# Designing an antibody Fv against a DUF2442 domain-containing protein

The target is a DUF2442 domain-containing protein from Spirosomataceae.

Target sequence: MTFPAITSVGGLGKYKLYITFADGVEGEVDLKHLADRGVFKIWEEQDIFDKVYIDPDTKSIAWNEQIDLCPDTFYLELRKMTFQEWQQQTNSYAYH

Starting heavy (HC) and light (LC) variable domains, each numbered sequentially: VH: EVQLVESGGGLVQPGGSLRLSCAASGFTISSYKMHWVRQAPGKGLEWVASIYTGDGSTSYADSVKGRFTISADTSKNTAYLQMNSLRAEDTAVYYCARQNNYRFEYWGQGTLVTVSS VL: DIQMTQSPSSLSASVGDRVTITCRASQSVNPFLAWYQQKPGKAPKLLIYSADNLQSGVPSRFSGSRSGTDFTLTISSLQPEDFATYYCQQLRSYPYTFGQGTKVEIK

Structure prediction before any mutation:
């Protein structure tokens, strides 16, 4: 059981991203709650938030080799599901 | 500083050809999508074509498909618009623009193409 | 193709006025909407991107908003340098269509 792969990511300004997944799920995610925390302060300090990319090796959402985020949490956010709900739905289809 | 300079506009008869150039400086065109946008005299803006040299993808407005070809030469940091089979309705100022994410952030000054008998 | 309909086509206003220009998309383009300013003989200048984000170097009297398929550019207090034509553009899908423009003229 695997989450759909991320296919694109782009900066929208104001610590928001637009993300697209291989199954067609897409939308805006707001990351401002991270902007004043730890390593993410580099977004403002170096003005790199809009230079986000998909790491070709890990398929993570990245800003450099040290700062990345797993897209699966954002997939669940865009689906408005808990991990358990998604897992149950996926397992239900597998029995057909 | 980012700059885009268009050239190659001029007067041409219907059925003729022109090649426009967009010389870029201050950035590497292979890192961005590049676009041509035109504006007929007294009219609004019309998107014409785009290229991303990173994957070679191109897109065209229906009004120019089959007649116009967008291309780039990364060694010269220049984008091109080859315009064939020109019509009077192609008369416009042609701008090149650089896309960053979801916006056309930088524009050239434009070059005028006049198609007239 | 996604149609972008601007209103009004033109307006007359005085310095200090609040000006509102609207753009309606024929289908959802959220959040992929930009606003441009163009003065005679000049290239367009980006004002607003992603529907409501102010481009660097643009005065704060400019703002953007969105509601469904409707998008609004607002100039809170019109200045002499703001007399120009304004265009919206959707960047959701090719072709990246523009609205027909709104000319803002001195009253």
């Amino acid at each position: 059981m695997t989450f759909p792969a991320i296919t694109s990511v782009g900066g929208l300004g104001k610590y928001k991203l637009y993300i697209t997944f291989a199954d067609g799920v897409e939308g805006e995610v707001d990351l401002k709650h991270l902007a004043d925390r730890g390593v993410f302060k580099i977004w403002e300090e170096q003005d790199i938030f809009d230079k986000v990319y998909i790491d070709p090796d890990t398929k993570s959402i990245a800003w450099n080799e040290q700062i990345d985020l797993c897209p699966d949490t954002f997939y669940l956010e865009l689906r408005k599901m808990t991990f358990q709900e998604w897992q149950q739905q996926t397992n239900s289809y597998a029995y057909h | 500083e980012v700059q885009l300079v268009e050239s190659g506009g001029g007067l041409v008869q219907p059925g003729g050809s022109l090649r426009l150039s967009c010389a870029a400086s201050g950035f590497t065109i292979s890192s961005y999508k590049m676009h041509w946008v035109r504006q007929a005299p007294g009219k609004g803006l019309e998107w014409v074509a785009s290229i991303y040299t990173g994957d070679g993808s191109t897109s065209y407005a229906d009004s120019v498909k089959g007649r116009f070809t967008i291309s780039a030469d990364t060694s010269k940091n220049t984008a091109y618009l080859q315009m064939n089979s020109l019509r009077a309705e192609d008369t416009a100022v042609y701008y090149c623009a650089r896309q960053n994410n979801y916006r056309f952030e930088y524009w050239g000054q434009g070059t005028l193409v006049t198609v007239s008998s | 193709d996604i149609q972008m309909t601007q209103s009004p086509s033109s307006l007359s206003a005085s310095v200090g006025d609040r000006v509102t220009i609207t753009c309606r998309a024929s289908q959802s383009v959220n959040p992929f909407l930009a606003w441009y300013q163009q003065k005679p003989g000049k290239a367009p200048k980006l004002l607003i991107y992603s529907a409501d984000n102010l481009q660097s170097g643009v005065p704060s009297r400019f703002s953007g908003s969105r509601s469904g398929t409707d998008f609004t550019l607002t100039i809170s207090s019109l200045q002499p340098e703001d007399f120009a034509t304004y265009y919206c553009q959707q960047l959701r899908s090719y072709p990246y269509t523009f609205g027909q423009g709104t000319k803002v003229e001195i009253k």

All structures and effects on binding here are computed predictions, not measurements.

## 1. LC N53->D

LC N53 hydrogen-bonds to the backbone of target L12 and rests against target G13 and K14. Does LC N53->D help or hurt?

It is predicted to hurt badly, leaving no reliable bound arrangement, so the starting design remains the incumbent. Aspartate resembles asparagine in shape but cannot donate a side-chain hydrogen bond, which the target backbone may need here.

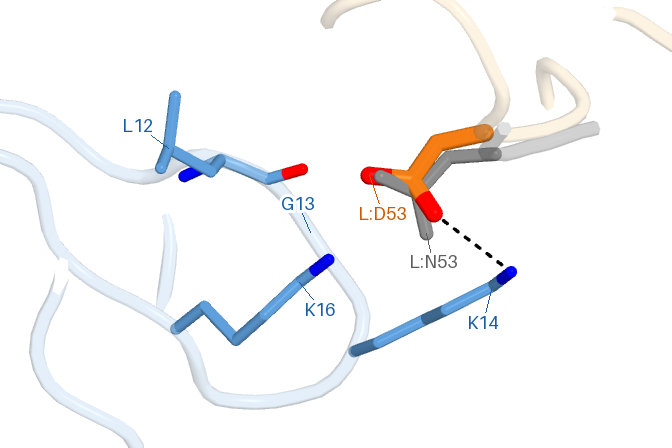
LC N53->D near target L12, G13, K14 and K16, with the old side chain gray, the new one orange and target residues blue. Each close-up shows one of several predicted models, with close polar atoms joined by dashes; the text counts only contacts that most of the models share.

## 2. LC N53->T

Start again from that asparagine beside target L12, G13 and K14. What does LC N53->T do to complex formation?

Complex formation is predicted to be favoured, and this variant becomes the incumbent. Threonine keeps the bond to the target L12 backbone and the contact with G13. Nearby, LC Y49 gains a hydrogen bond to target D50, and LC D52 a salt bridge to target K14. A shorter donor may let its neighbours settle closer.

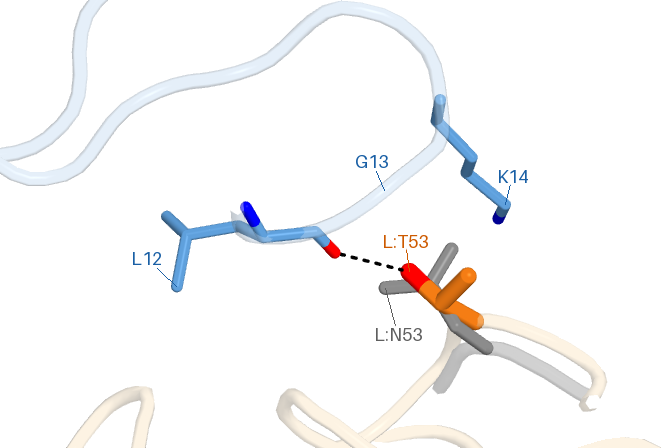
LC N53->T with target L12, G13 and K14.

## 3. HC R103->F + LC P31->K + LC Y49->W

HC R103 pairs with target D50, and LC P31 lies against target L12, Y18 and E28. LC Y49 covers target L12 and G13 and bonds to D50. Would you expect a better or a worse binder after all three changes?

A far worse one is predicted, with no dependable docking. The lost charge pair, lost proline rigidity or added bulk could each be responsible.

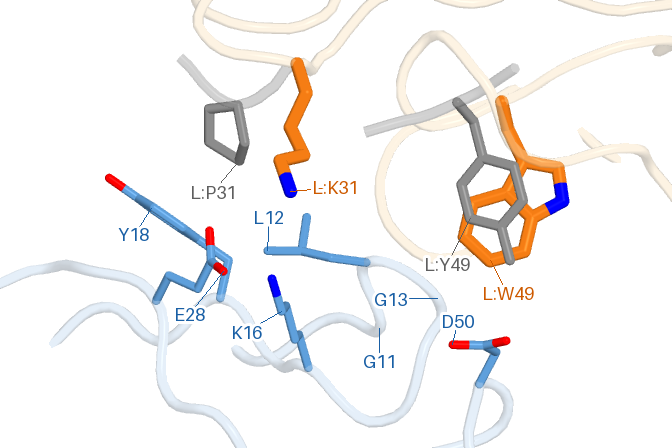
LC Y49->W and LC P31->K amid target G11, L12, G13, K16, Y18, E28 and D50.

## 4. LC S50->D + LC T53->S

LC S50 and T53 both hydrogen-bond to the target L12 backbone, while touching target L12 and G13 respectively. How would you characterise the impact of this pair on the bound state?

The modelled bound state is strongly destabilised, and its geometry becomes uncertain. Serine preserves a hydroxyl at LC 53, so suspicion falls more on burying aspartate against the target backbone, though neither change is isolated.

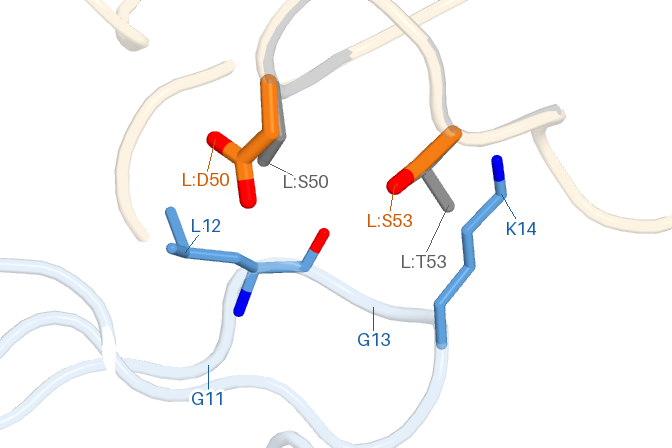
LC S50->D + LC T53->S overlaid on the earlier pose, with target G11, L12, G13 and K14.

## 5. LC S50->N + LC T53->I

The same hydroxyl residues, both bonded to the target L12 backbone, now become an amide and a hydrocarbon. True or false: this would cost the binder some of its binding.

True: much of the predicted binding is lost, and no convincing complex forms. Isoleucine has no side-chain donor, and asparagine may be too large for the serine's place.

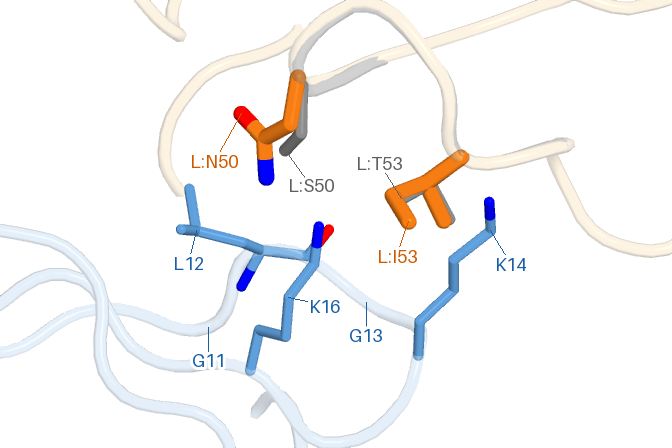
LC S50->N + LC T53->I overlaid on the earlier pose, near target G11, L12, G13, K14 and K16.

## 6. LC S50->I

Besides its backbone bond, LC S50 presses against target L12, a hydrophobic residue. Does LC S50->I alone help or hurt?

It hurts severely in the prediction, and the Fv finds no trustworthy placement. With aspartate and asparagine also appearing in losing variants, this site probably needs serine's small size, its hydroxyl, or both.

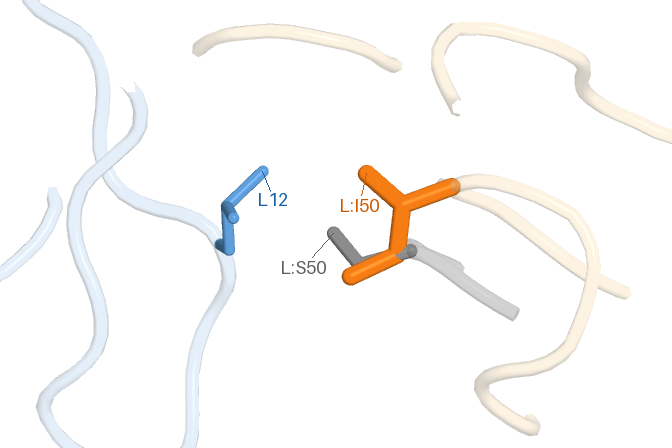
LC S50->I beside target L12.

## 7. LC P31->L + LC F32->Y + LC R92->K

These residues surround target Y18. LC P31 and F32 lie against it, with P31 also reaching target L12 and E28. LC R92 hydrogen-bonds to it and pairs with target E26. What happens to complex formation?

It is predicted to be heavily disfavoured, with no credible bound structure. Replacing proline may loosen the loop, or the extra hydroxyl may not fit, but the three changes cannot be separated.

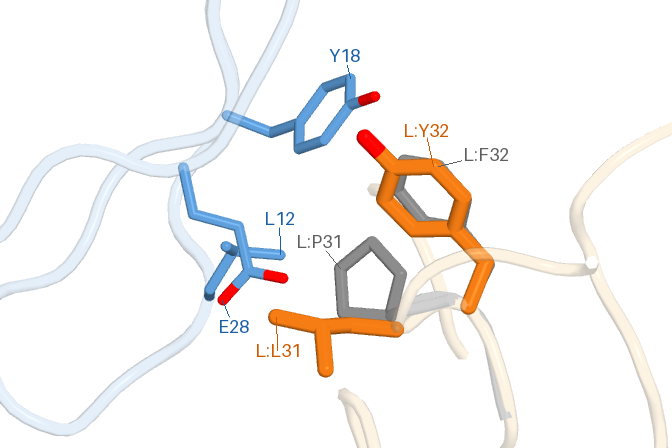
LC P31->L and LC F32->Y overlaid on the earlier pose, with target L12, Y18 and E28.

## 8. HC N101->R + HC R103->D

HC N101 bonds to the backbone of target D50, while HC R103 forms a salt bridge with its side chain. Do these changes make a better or a worse binder?

A much worse binder is predicted, and its position is unresolved. Aspartate at HC 103 would face a like charge, and an arginine two positions away apparently cannot compensate.

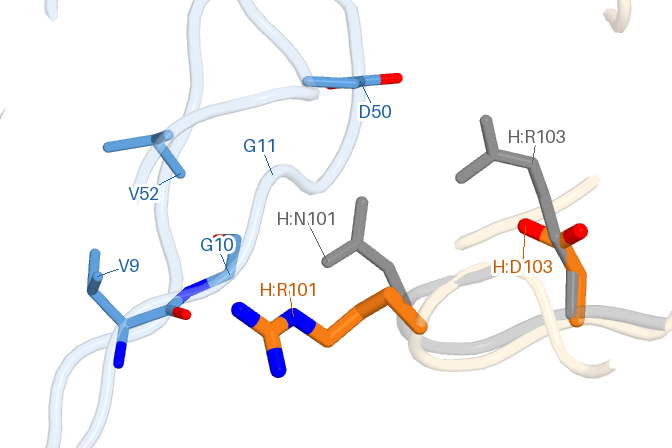
HC N101->R + HC R103->D overlaid on the earlier pose, near target V9, G10, G11, D50 and V52.

## 9. HC R103->H + LC T53->D

HC R103 pairs with target D50, and LC T53 holds the target L12 backbone beside G13. How does the bound state respond to these replacements?

It is markedly destabilised in the model. The histidine makes no lasting target contact. LC D53 forms a salt bridge with target K14 but lacks the backbone bond, and LC D52 loses its own bridge to that lysine. LC Y49 also lets go of target L12 and D50. The new charge pair seems to come at the expense of existing ones.

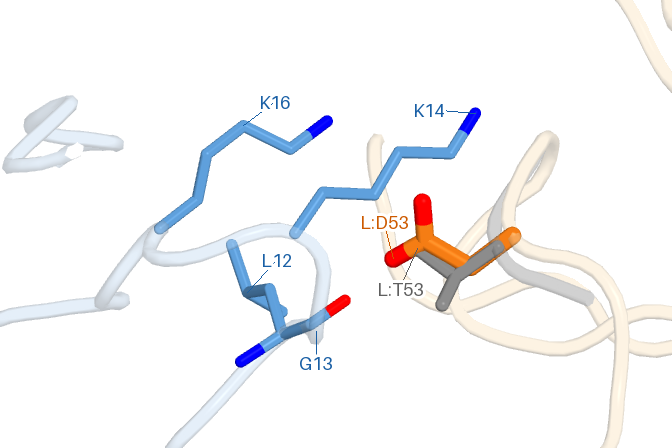
LC T53->D with target L12, G13, K14 and K16.

## 10. LC R92->G

LC R92 hydrogen-bonds to target Y18 and forms a salt bridge with target E26. True or false: LC R92->G would cost some binding.

True, and the predicted loss is large, with no well-defined complex remaining. Glycine removes the side chain and adds flexibility, so a long, positive residue reaching target E26 probably matters.

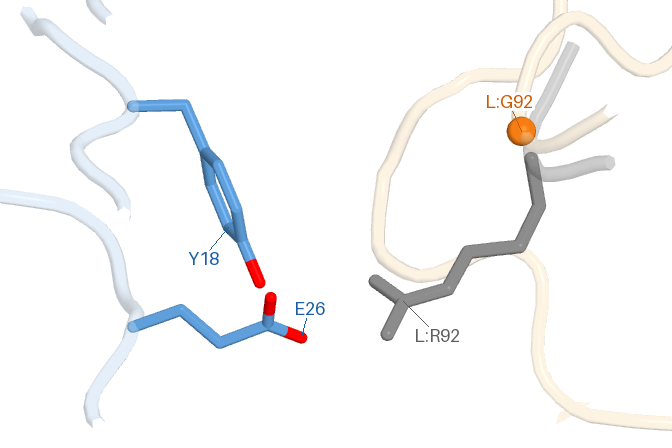
LC R92->G with target Y18 and E26.

## 11. LC D52->F

In the incumbent, LC D52 makes a backbone hydrogen bond with target K14 and salt bridges with target K14 and K16. Does LC D52->F help or hurt?

It is predicted to hurt greatly, and the docking becomes unreliable. A bulky neutral ring cannot balance the lysines, which suggests that this patch wants an acidic partner.

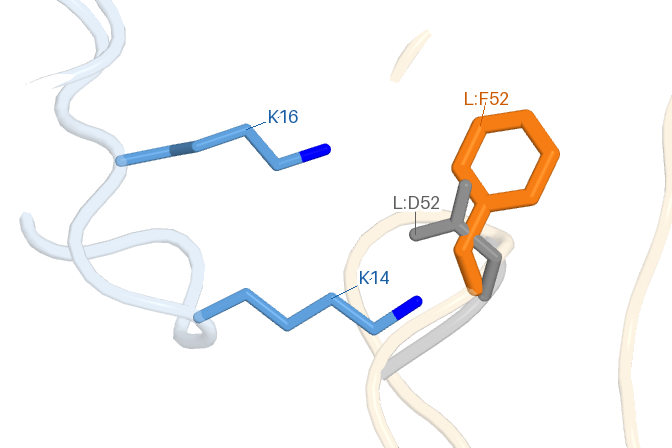
LC D52->F overlaid on the earlier pose, beside target K14 and K16.

## 12. HC Y102->R + LC Y49->N

HC Y102 lies over target G10, L12 and Y18. LC Y49 covers target L12 and G13 and bonds to D50. What do you predict for complex formation?

It is strongly disfavoured in the model, which settles on no clear arrangement. Glycines leave the target strand exposed to flat rings, and removing both aromatics probably sacrifices that close fit.

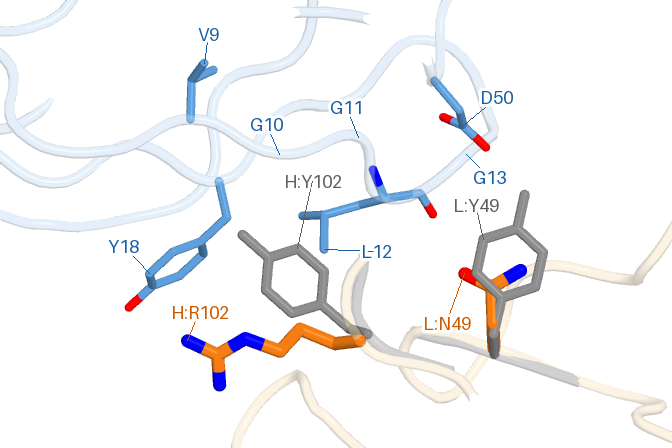
HC Y102->R + LC Y49->N overlaid on the earlier pose, with target V9, G10, G11, L12, G13, Y18 and D50.

## 13. HC I29->V + HC N100->Y + LC T53->N

Neither HC I29 nor HC N100 touches the target consistently, while LC T53 meets the target L12 backbone and G13. Could you judge whether this makes a better or a worse binder?

A worse binder, by prediction. HC V29 stays out of contact, but HC Y100 leans on target D50 and bonds to its backbone. LC N53 keeps the L12 bond and touches target K14, while LC Y49 loses target L12, G13 and D50. Undoing the earlier threonine gain plausibly contributes, though the new tyrosine might too.

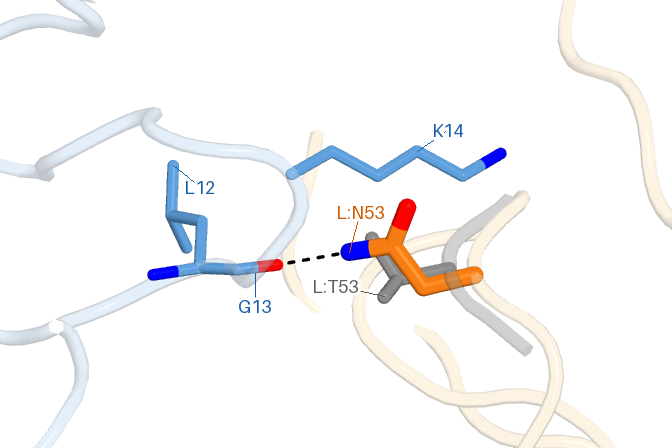
LC T53->N with target L12, G13 and K14.

## 14. HC Y102->F + HC R103->K + LC Y49->N

HC Y102 covers target G10, L12 and Y18, HC R103 pairs with target D50, and LC Y49 contacts target L12, G13 and D50. What is the impact on the bound state?

It is predicted to be greatly destabilised. Both HC replacements preserve their contacts, and HC N101 even gains packing and a backbone bond at target G11. LC N49, however, only grazes target L12, making the missing ring the likeliest cause.

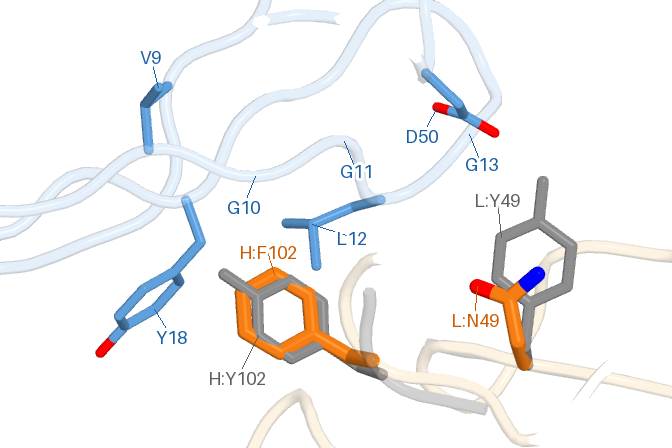
HC Y102->F and LC Y49->N amid target V9, G10, G11, L12, G13, Y18 and D50.

## 15. HC R103->K + LC D52->R

HC R103 pairs with target D50, and LC D52 with target K14 and K16. True or false: these changes would cost some binding.

True: predicted binding falls sharply, and no secure placement emerges. Lysine at HC 103 kept its salt bridge in the previous variant, so an arginine repelled by the target lysines is the stronger suspect.

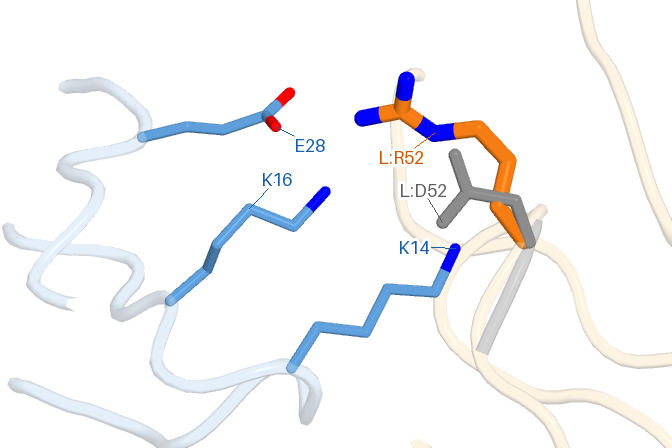
LC D52->R overlaid on the earlier pose, near target K14, K16 and E28.

## 16. HC Y102->F + LC F32->Y

HC Y102 rests on target G10, L12 and Y18, and LC F32 also meets Y18. Does removing a hydroxyl from one ring and adding it to the other help or hurt?

It is predicted to hurt a great deal, leaving the complex ill-defined. HC F102 retained its contacts in variant 14, whereas LC Y32 has now appeared twice without a stable complex. Crowding near target Y18 is a possible explanation.

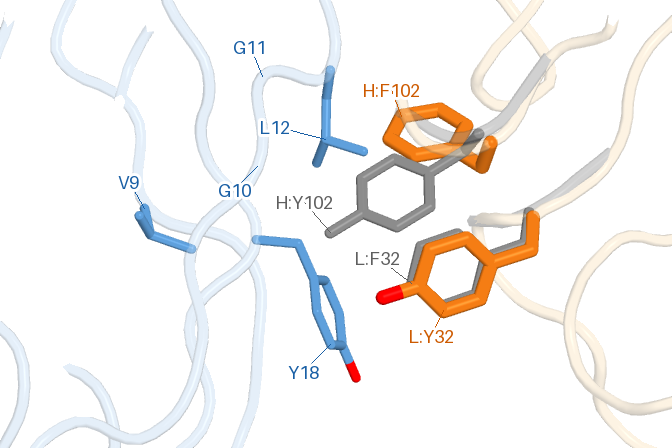
HC Y102->F + LC F32->Y overlaid on the earlier pose, with target V9, G10, G11, L12 and Y18.

## 17. LC F32->L + LC R92->K

LC F32 sits against target Y18, and LC R92 bonds to that tyrosine and pairs with target E26. What is the outcome for complex formation?

It is predicted to be favoured, and both changes enter the incumbent. Leucine still meets target Y18, while lysine keeps the E26 bridge without the Y18 bond. HC N101 gains packing and a backbone bond at target G11, although LC Y49 loses its bond to target D50. Slimmer side chains may allow closer seating. The lysine is evidently tolerated, which points to the other changes in variant 7.

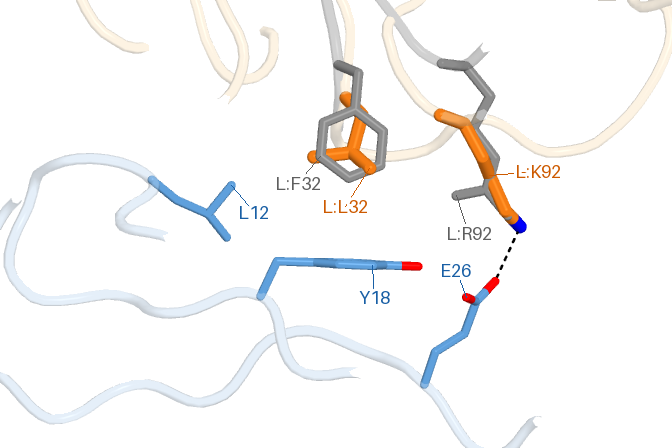
LC F32->L + LC R92->K with target L12, Y18 and E26.

## 18. HC N100->L + HC Y102->F + LC N30->S

HC N100 has no persistent target contact, HC Y102 covers target G10, L12 and Y18, and LC N30 just brushes Y18. Is the result a better or a worse binder?

A better binder is predicted, and it becomes the incumbent. HC F102 keeps the same packing, so the hydroxyl appears dispensable. HC L100 only skims target D50, and LC S30 remains marginal at target Y18. These contacts do not explain the gain or show which change earns it.

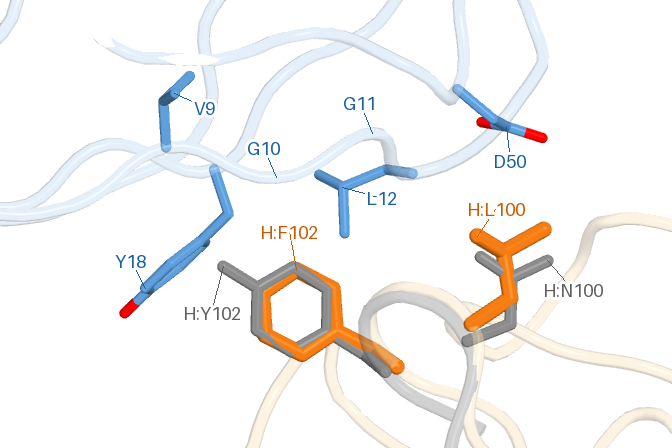
HC N100->L and HC Y102->F near target V9, G10, G11, L12, Y18 and D50.

## What this target wants

The best design carries HC N100->L + HC Y102->F + LC N30->S + LC F32->L + LC N53->T + LC R92->K. It is predicted to bind far better than the start, through a confidently modelled interface.

Its sequence: VH: EVQLVESGGGLVQPGGSLRLSCAASGFTISSYKMHWVRQAPGKGLEWVASIYTGDGSTSYADSVKGRFTISADTSKNTAYLQMNSLRAEDTAVYYCARQLNFRFEYWGQGTLVTVSS VL: DIQMTQSPSSLSASVGDRVTITCRASQSVSPLLAWYQQKPGKAPKLLIYSADTLQSGVPSRFSGSRSGTDFTLTISSLQPEDFATYYCQQLKSYPYTFGQGTKVEIK

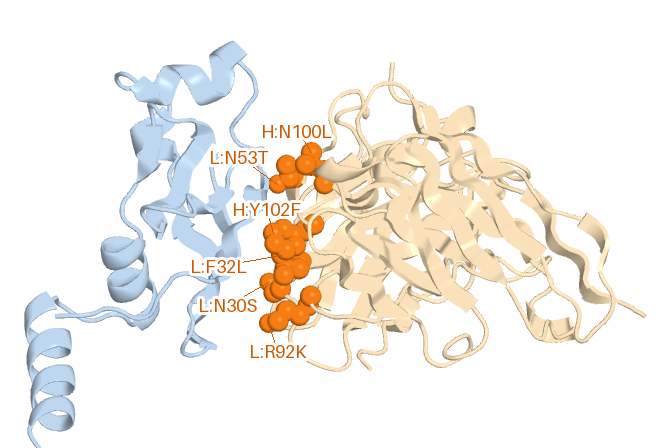
The whole final complex, with the target pale blue, the binder pale orange and side chains that differ from the start as orange spheres.

The predictions favour close cover of the target strand from G10 to G13 and the neighbouring Y18. Aromatic rings at HC 102 and LC 49 supply it, alongside proline at LC 31 and leucine at LC 32. Small polar side chains engage the target backbone: LC S50 and T53 at L12, and HC N101 at G11 and D50.

Around this core, the predictions favour complementary charges: HC R103 facing target D50, LC D52 facing target K14, and LC K92 facing target E26. LC R66 also pairs with target E28, but was never varied.

The clearest things to avoid, each tested alone, are isoleucine at LC 50, phenylalanine at LC 52, aspartate at LC 53 and glycine at LC 92. Combined changes also argue, less directly, against replacing LC Y49 or P31, placing tyrosine at LC 32, or removing the positive charge at HC 103.